User: The target is the protein component of ribonuclease P from a Bacteroidota bacterium: MRQTFRKEERLKSGRVIKMLFSHGNTFLLHPFRVNWISSAGESKYPARVLVGVSKKNIKKASERNHLKRLCREAYRKNKYLLYDYLEGRNINCDFSMIYIGRSKPDYTTVEKKIILLLKRLISELDLQPAENKTL

The starting nanobody is: QVQLVESGGGLVQPGGRLRLSCAASGFTSSIVAMQWYRQSPGTERELVAAITRLGRYTDYGDSVKGRFTISRDNAKTTVYLEMNSLKPEDTATYYCSALTLSGQYWGRGTQVTVSS

Computed backbone of the complex, before any changes:
């Protein structure tokens, strides 16, 4: 395993996770559901992400863990699309990507969808003025 | 058209050092990040280091953190990888990559061999 996805880039705070799911913005880009919140930029890493796989749709823990690994690798390679945008706006973003599909996609399919997801997230963020954030 | 040209690879003894360079040209879209990947025979290509367009964010693979440093020139058209305290397990083909909104682009690679 290659670890370029630091603990500081993972969303782990229970309070922030609850805020994300109760008050965050949301969109669907099948097979991912995304929740996100932006804030003023002060942290070492501009984004924190929660990667999840629906236990309802993928029952075996080993399969969920493999899919999380694929998602994390795809994110690790492509997160700089989001980082460049956040760097330019001097903002931070906390978000989740939850896999809600029933199939077990290959890496290439996961990566294509995560690239699209990141571009969609940038679009969503771009609708918010730099000085005025909408919740 | 689009070109990524690596240089600086070679044969070096364990504990040695190398500096890789990658010159980017011909891009019509903004490069959002420059990256170094490496691949040994029989393995998957792995991310070694990355730097964002403005240089505020850098990242490293765990196996190279503290030994390798990525940097950019003032014009932001060339990226460097300083490789110190080289080990036999660092032997690989090293690829420069440019990430843009329109796609990811790759150089041809440069061989680094660390051998006693």
């Amino acid at each position: 395993m290659r670890q370029t996805f630091r603990k500081e880039e993972r969303l782990k705070s229970g309070r922030v996770i609850k805020m994300l799911f109760s008050h965050g913005n949301t969109f669907l880009l099948h097979p991912f559901r995304v929740n996100w919140i932006s804030s003023a930029g002060e942290s070492k890493y501009p984004a924190r992400v929660l990667v999840g796989v629906s236990k309802k749709n993928i029952k075996k823990a080993s399969e969920r863990n493999h899919l999380k690994r694929l998602c994390r690798e795809a994110y690790r390679k492509n997160k700089y699309l989001l980082y460049d945008y956040l760097e330019g706006r001097n903002i931070n973003c906390d978000f989740s990507m939850i896999y809600i599909g029933r199939s077990k996609p290959d890496y290439t399919t996961v990566e294509k969808k995560i690239i699209l997801l990141l571009k969609r997230l940038i679009s969503e963020l771009d609708l918010q003025p730099a000085e005025n954030k909408t919740l | 058209q689009v070109q990524l040209v690596e240089s600086g690879g070679g044969l070096v003894q364990p504990g040695g050092r190398l500096r890789l360079s990658c010159a980017a040209s011909g891009f019509t879209s903004s490069i959002v990040a420059m990256q170094w990947y490496r691949q040994s025979p029989g393995t998957e290509r792995e991310l070694v280091a990355a730097i964002t367009r403005l240089g505020r964010y850098t990242d490293y693979g765990d196996s190279v953190k503290g030994r390798f440093t990525i940097s950019r020139d003032n014009a932001k058209t060339t990226v460097y990888l300083e490789m110190n305290s080289l080990k036999p397990e660092d032997t690989a083909t090293y690829y420069c990559s440019a990430l843009t909104l329109s796609g990811q682009y790759w150089g041809r690679g440069t061989q680094v061999t660390v051998s006693s």

Where is the site?

Reply: Numbering each chain sequentially, it centers on the target's helical Tyr80, Leu81, Asp84 and Glu87, with Arg6 and Lys79 supplying positive charge. All structures and binding outcomes here are computed, and none comes from an assay. Each round is compared with the working design, which changes only when a variant improves on it.

User: What does T52Q+D59W+L101M do?

Reply: It is predicted to impair binding greatly, and no reliable pose emerges. The binder's Asp59 originally forms salt bridges with target Arg6 and Lys79, while Thr52 and the Leu101 backbone hydrogen-bond to target Glu87 and Lys119, respectively. Tryptophan cannot form those bridges, but any of these substitutions could be responsible.

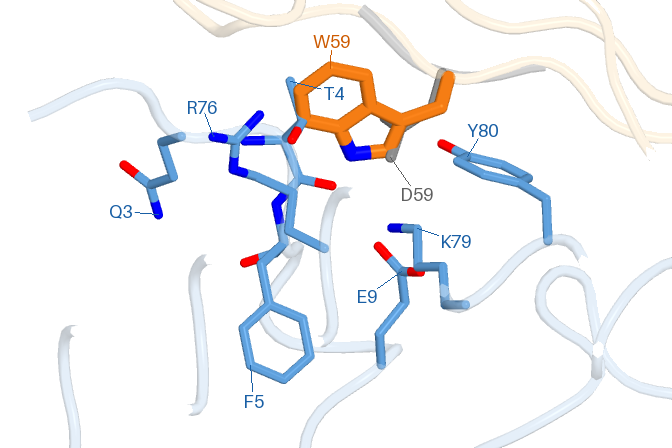
D59W laid onto the earlier pose near target Lys79 and Tyr80, with the old side chain gray, the new orange and target residues blue. The close-ups each come from a single predicted structure, whose polar contacts are dashed; some don't hold up in repeat predictions, and the text doesn't count them.

User: And A50L+L99I?

Reply: This is computed to be highly unfavorable, leaving the pose uncertain. Both original side chains rest against target Tyr80, so extra bulk or altered branching may crowd that ring.

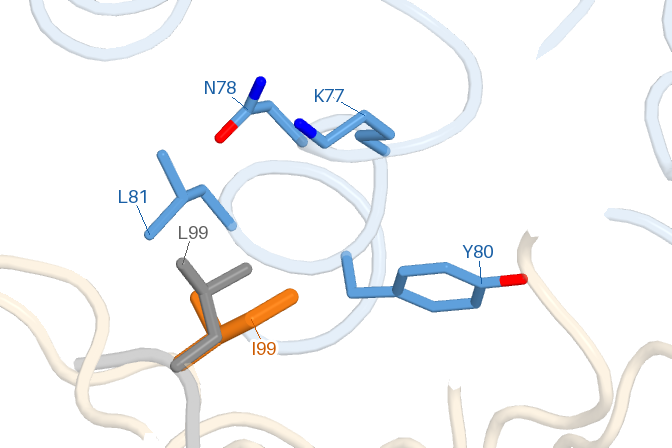
L99I laid onto the earlier pose near target Tyr80 and Leu81.

User: How about R53Y+G55R+L99M?

Reply: The combination is predicted to impair binding. Tyr53 only grazes target Asp84, giving up arginine's salt bridge, which may explain the setback. Arg55 finds no lasting partner, and Met99 lies against target Leu81 instead of Tyr80.

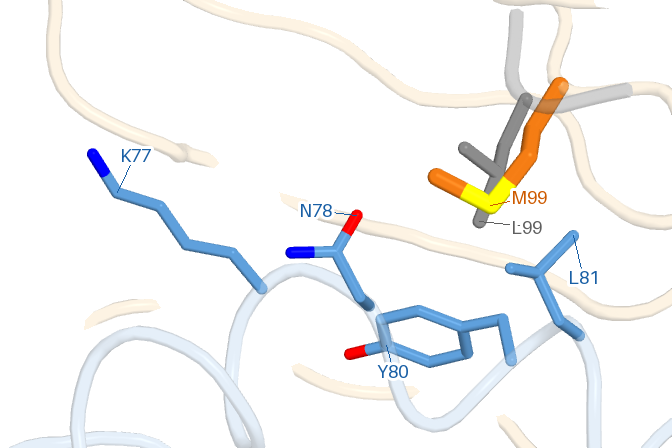
L99M near target Tyr80 and Leu81.

User: What about L54V+D59K?

Reply: Predicted binding is about unchanged, though the pose differs. Val54 loses leucine's packing on target Glu87. Lys59 trades aspartate's salt bridges for a hydrogen bond to the target's Lys77 backbone and packing on Tyr80, so the new arrangement may compensate.

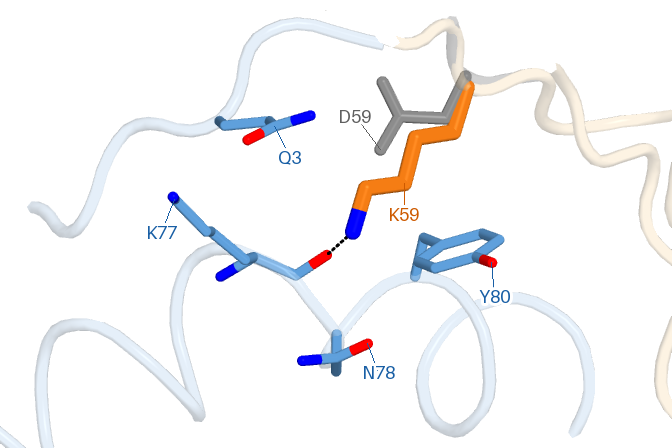
D59K near target Lys77 and Tyr80, with the old binder laid onto the new pose.

User: What happens with G55L+Q104R?

Reply: The pair is computed to be favorable and enters the working design. Where Gln104 had no steady partner, the longer arginine hydrogen-bonds to target Asn78 and the Lys77 backbone. Leu55 makes no lasting contact, so Arg104 is the likelier contributor, although contacts elsewhere also rearrange.

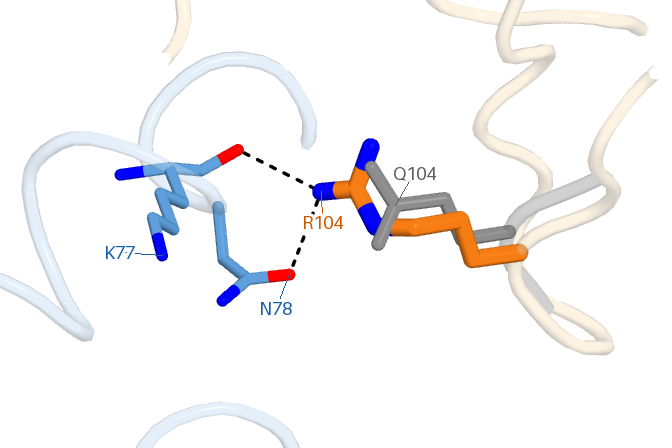
Q104R beside target Lys77 and Asn78.

User: And Y57N?

Reply: It is computed to be roughly neutral. The binder's Tyr57 hydrogen-bonds to target Glu9 and Lys79 and packs among Tyr45, Tyr80 and Tyr83. The smaller asparagine keeps Tyr83 and bonds to the target's Lys44 backbone, suggesting the ring is replaceable.

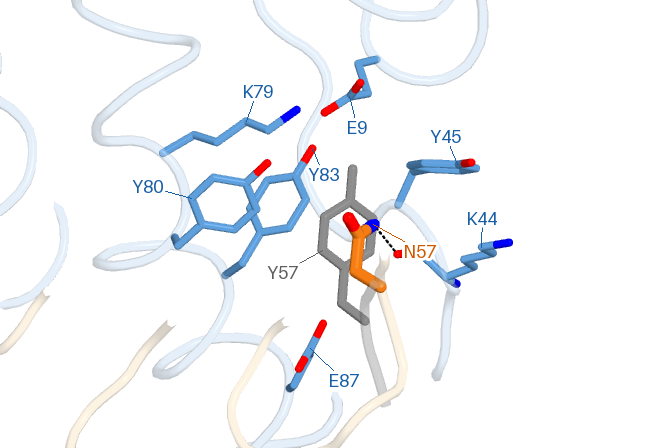
Y57N among target Lys44, Tyr45 and Tyr83.

User: How does V32I+R104Q fare?

Reply: It is predicted to impair binding sharply. Ile32 keeps valine's packing on target Leu81 and Asp84 and adds Tyr80, but Gln104 loses the bonds to Lys77 and Asn78. The binder's Gln35 and Tyr37 also release target Lys77. This supports a role for Arg104, though isoleucine could share the blame.

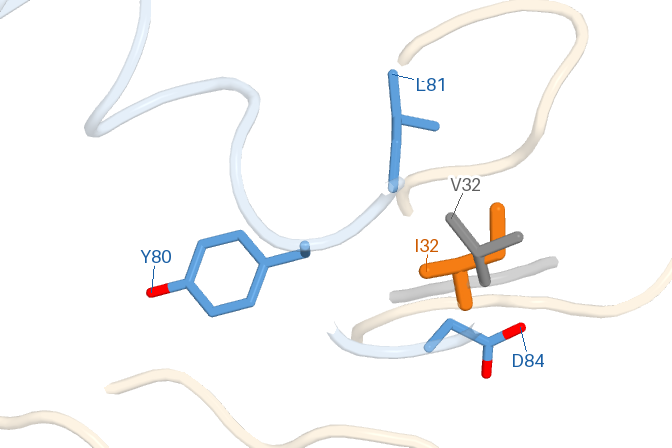
V32I beside target Tyr80, Leu81 and Asp84.

User: What of L55G+R56K+S102A?

Reply: Together they are predicted to improve binding, and all carry forward. Lys56 keeps arginine's packing on target Glu87 but drops its polar links to Glu42, Glu87 and Asn90. Binder positions 55 and 102 have no steady contact before or after, so the contacts leave the gain unexplained.

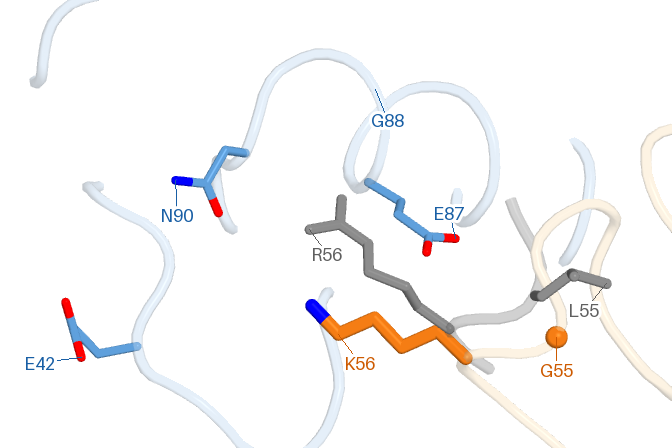
R56K and L55G near target Glu42, Glu87 and Asn90.

User: And R53K+T100S?

Reply: Computed binding hardly moves. Lysine preserves arginine's salt bridge with target Asp84, and serine, like threonine, only brushes target Leu81.

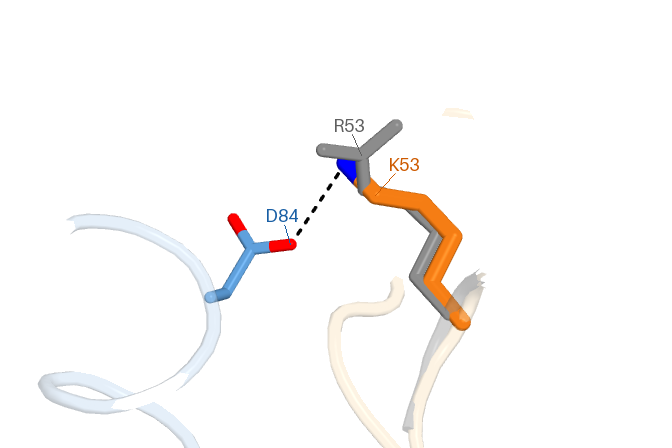
R53K beside target Asp84.

User: What does S29F do?

Reply: The substitution is computed to be unfavorable. Neither side chain holds a target contact, so the effect appears indirect, perhaps through reshaping CDR1. New hydrogen bonds form to target Asp84 and Glu87, but the binder's Val32 leaves Leu81 and Asp84, and its Gln35 releases Lys77.

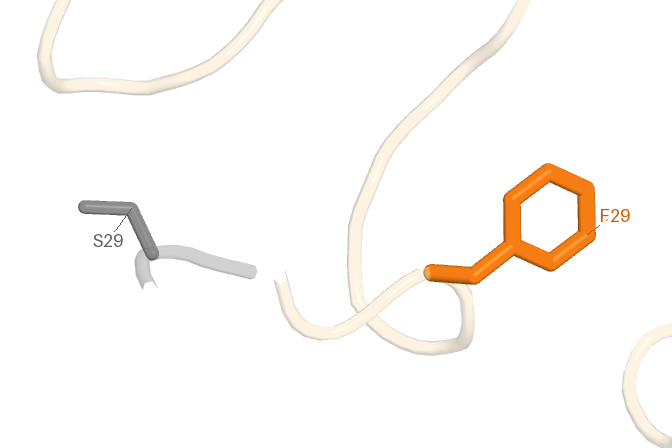
S29F with the old binder laid onto the new pose and no target residue close enough to draw.

User: And S29F+I31S+R53K?

Reply: This set is predicted to leave binding much as it is. Phe29 remains out of contact, Ser31 newly grazes target Asp84, and Val32 again loses packing. Lys53 exchanges the salt bridge for backbone hydrogen bonds to target Asp84 and Glu87. The added substitutions seem to offset phenylalanine's cost, though their shares are unclear.

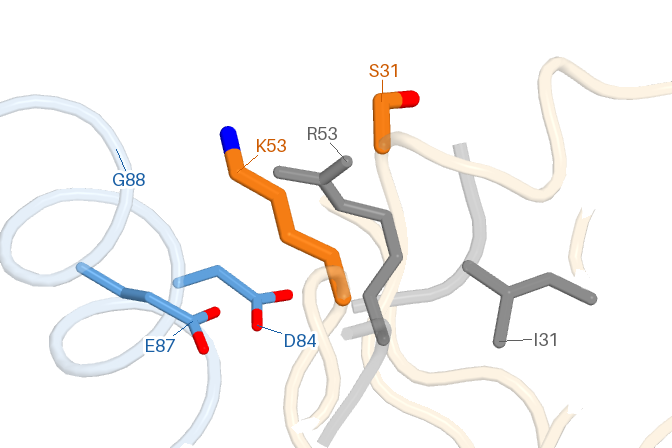
R53K and I31S near target Asp84 and Glu87.

User: How about A50E+Y57F?

Reply: A large impairment of binding is predicted, with no dependable pose. Phenylalanine keeps the ring that packs on target Tyr45, Pro46, Tyr83 and Glu87, and asparagine was tolerated there earlier. That casts suspicion on Glu50, which puts bulk and charge where alanine meets target Tyr80.

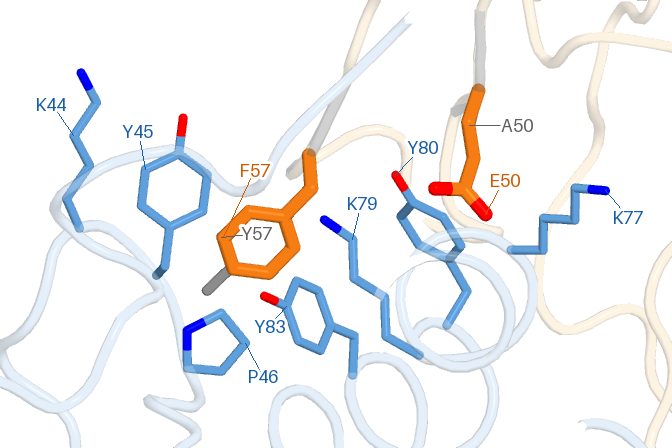
Y57F and A50E laid onto the earlier pose near target Tyr45, Tyr80 and Tyr83.

User: What about R53K alone?

Reply: It is computed to be essentially neutral. Either positive side chain forms the salt bridge with target Asp84.

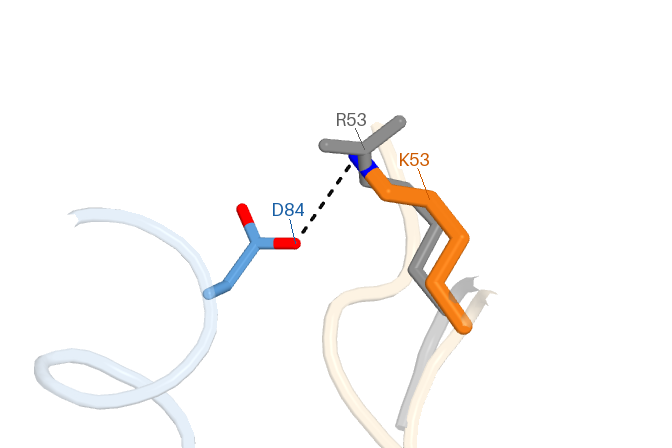
R53K next to target Asp84.

User: And A33I?

Reply: This is computed to be strongly unfavorable. Isoleucine still touches target Tyr80, but the pose shifts, with the binder's Val32 leaving Leu81 and its Gln35 and Tyr37 moving from Lys77 toward the target's N-terminus. The branched side chain probably overfills alanine's space.

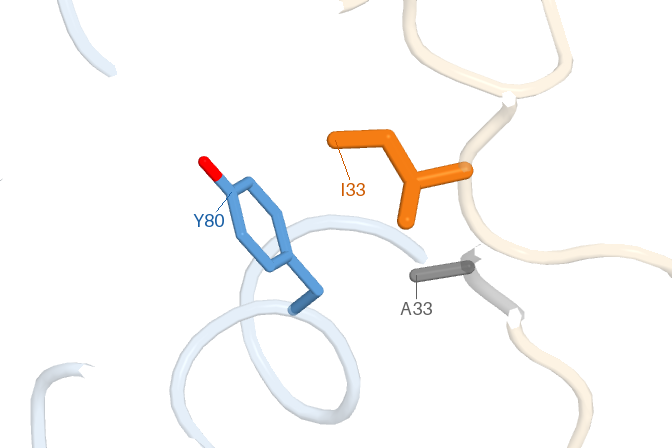
A33I beside target Tyr80.

User: What does L54S do?

Reply: It is predicted to improve binding and joins the working design. Leucine merely packs against target Glu87, whereas serine hydrogen-bonds to it, and a hydroxyl plausibly suits that carboxylate better than a hydrocarbon does. The binder's Thr58 also gains a backbone hydrogen bond to target Arg6.

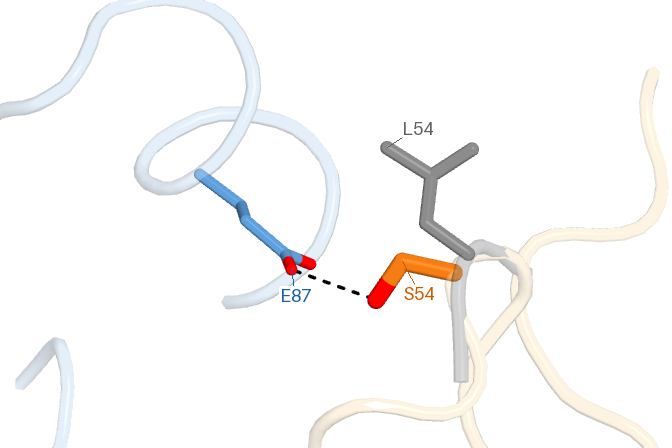
L54S beside target Glu87.

User: Which design comes out best?

Reply: The one carrying L54S+R56K+S102A+Q104R, which has a confidently modelled interface and is predicted to bind far better than the start: QVQLVESGGGLVQPGGRLRLSCAASGFTSSIVAMQWYRQSPGTERELVAAITRSGKYTDYGDSVKGRFTISRDNAKTTVYLEMNSLKPEDTATYYCSALTLAGRYWGRGTQVTVSS

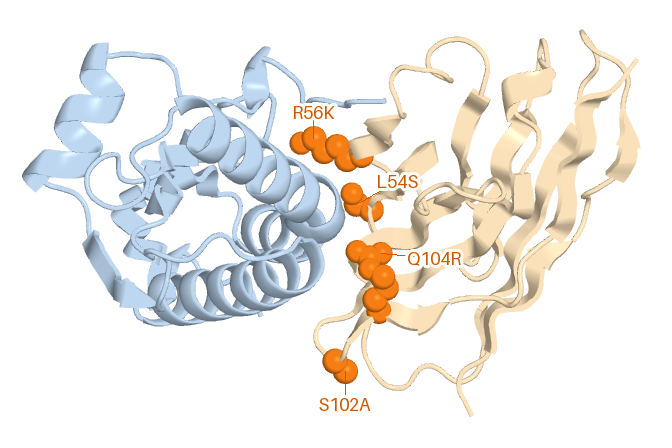
The final complex, with the target pale blue, the binder pale orange and side chains that differ from the start as orange spheres.

User: So what does this target want from a binder?

Reply: The predictions favor close nonpolar packing on target Tyr80 and Leu81, supplied by the binder's Val32, Ala33, Ala50, Leu99 and Leu101. Around that patch they favor polar partners: arginine or lysine at 53 for target Asp84, serine at 54 for Glu87, and probably arginine at 104 for Lys77 and Asn78. The binder's Asp59 and Tyr57 make extensive contacts, yet each has a tolerated alternative, in Asp59's case with a second substitution and a different pose.

The predictions argue against bulk at binder position 33, and probably against bulk or charge at 50, although that position never changes alone. They also disfavor phenylalanine by itself at 29, where a residue outside the interface appears to disturb packing within it.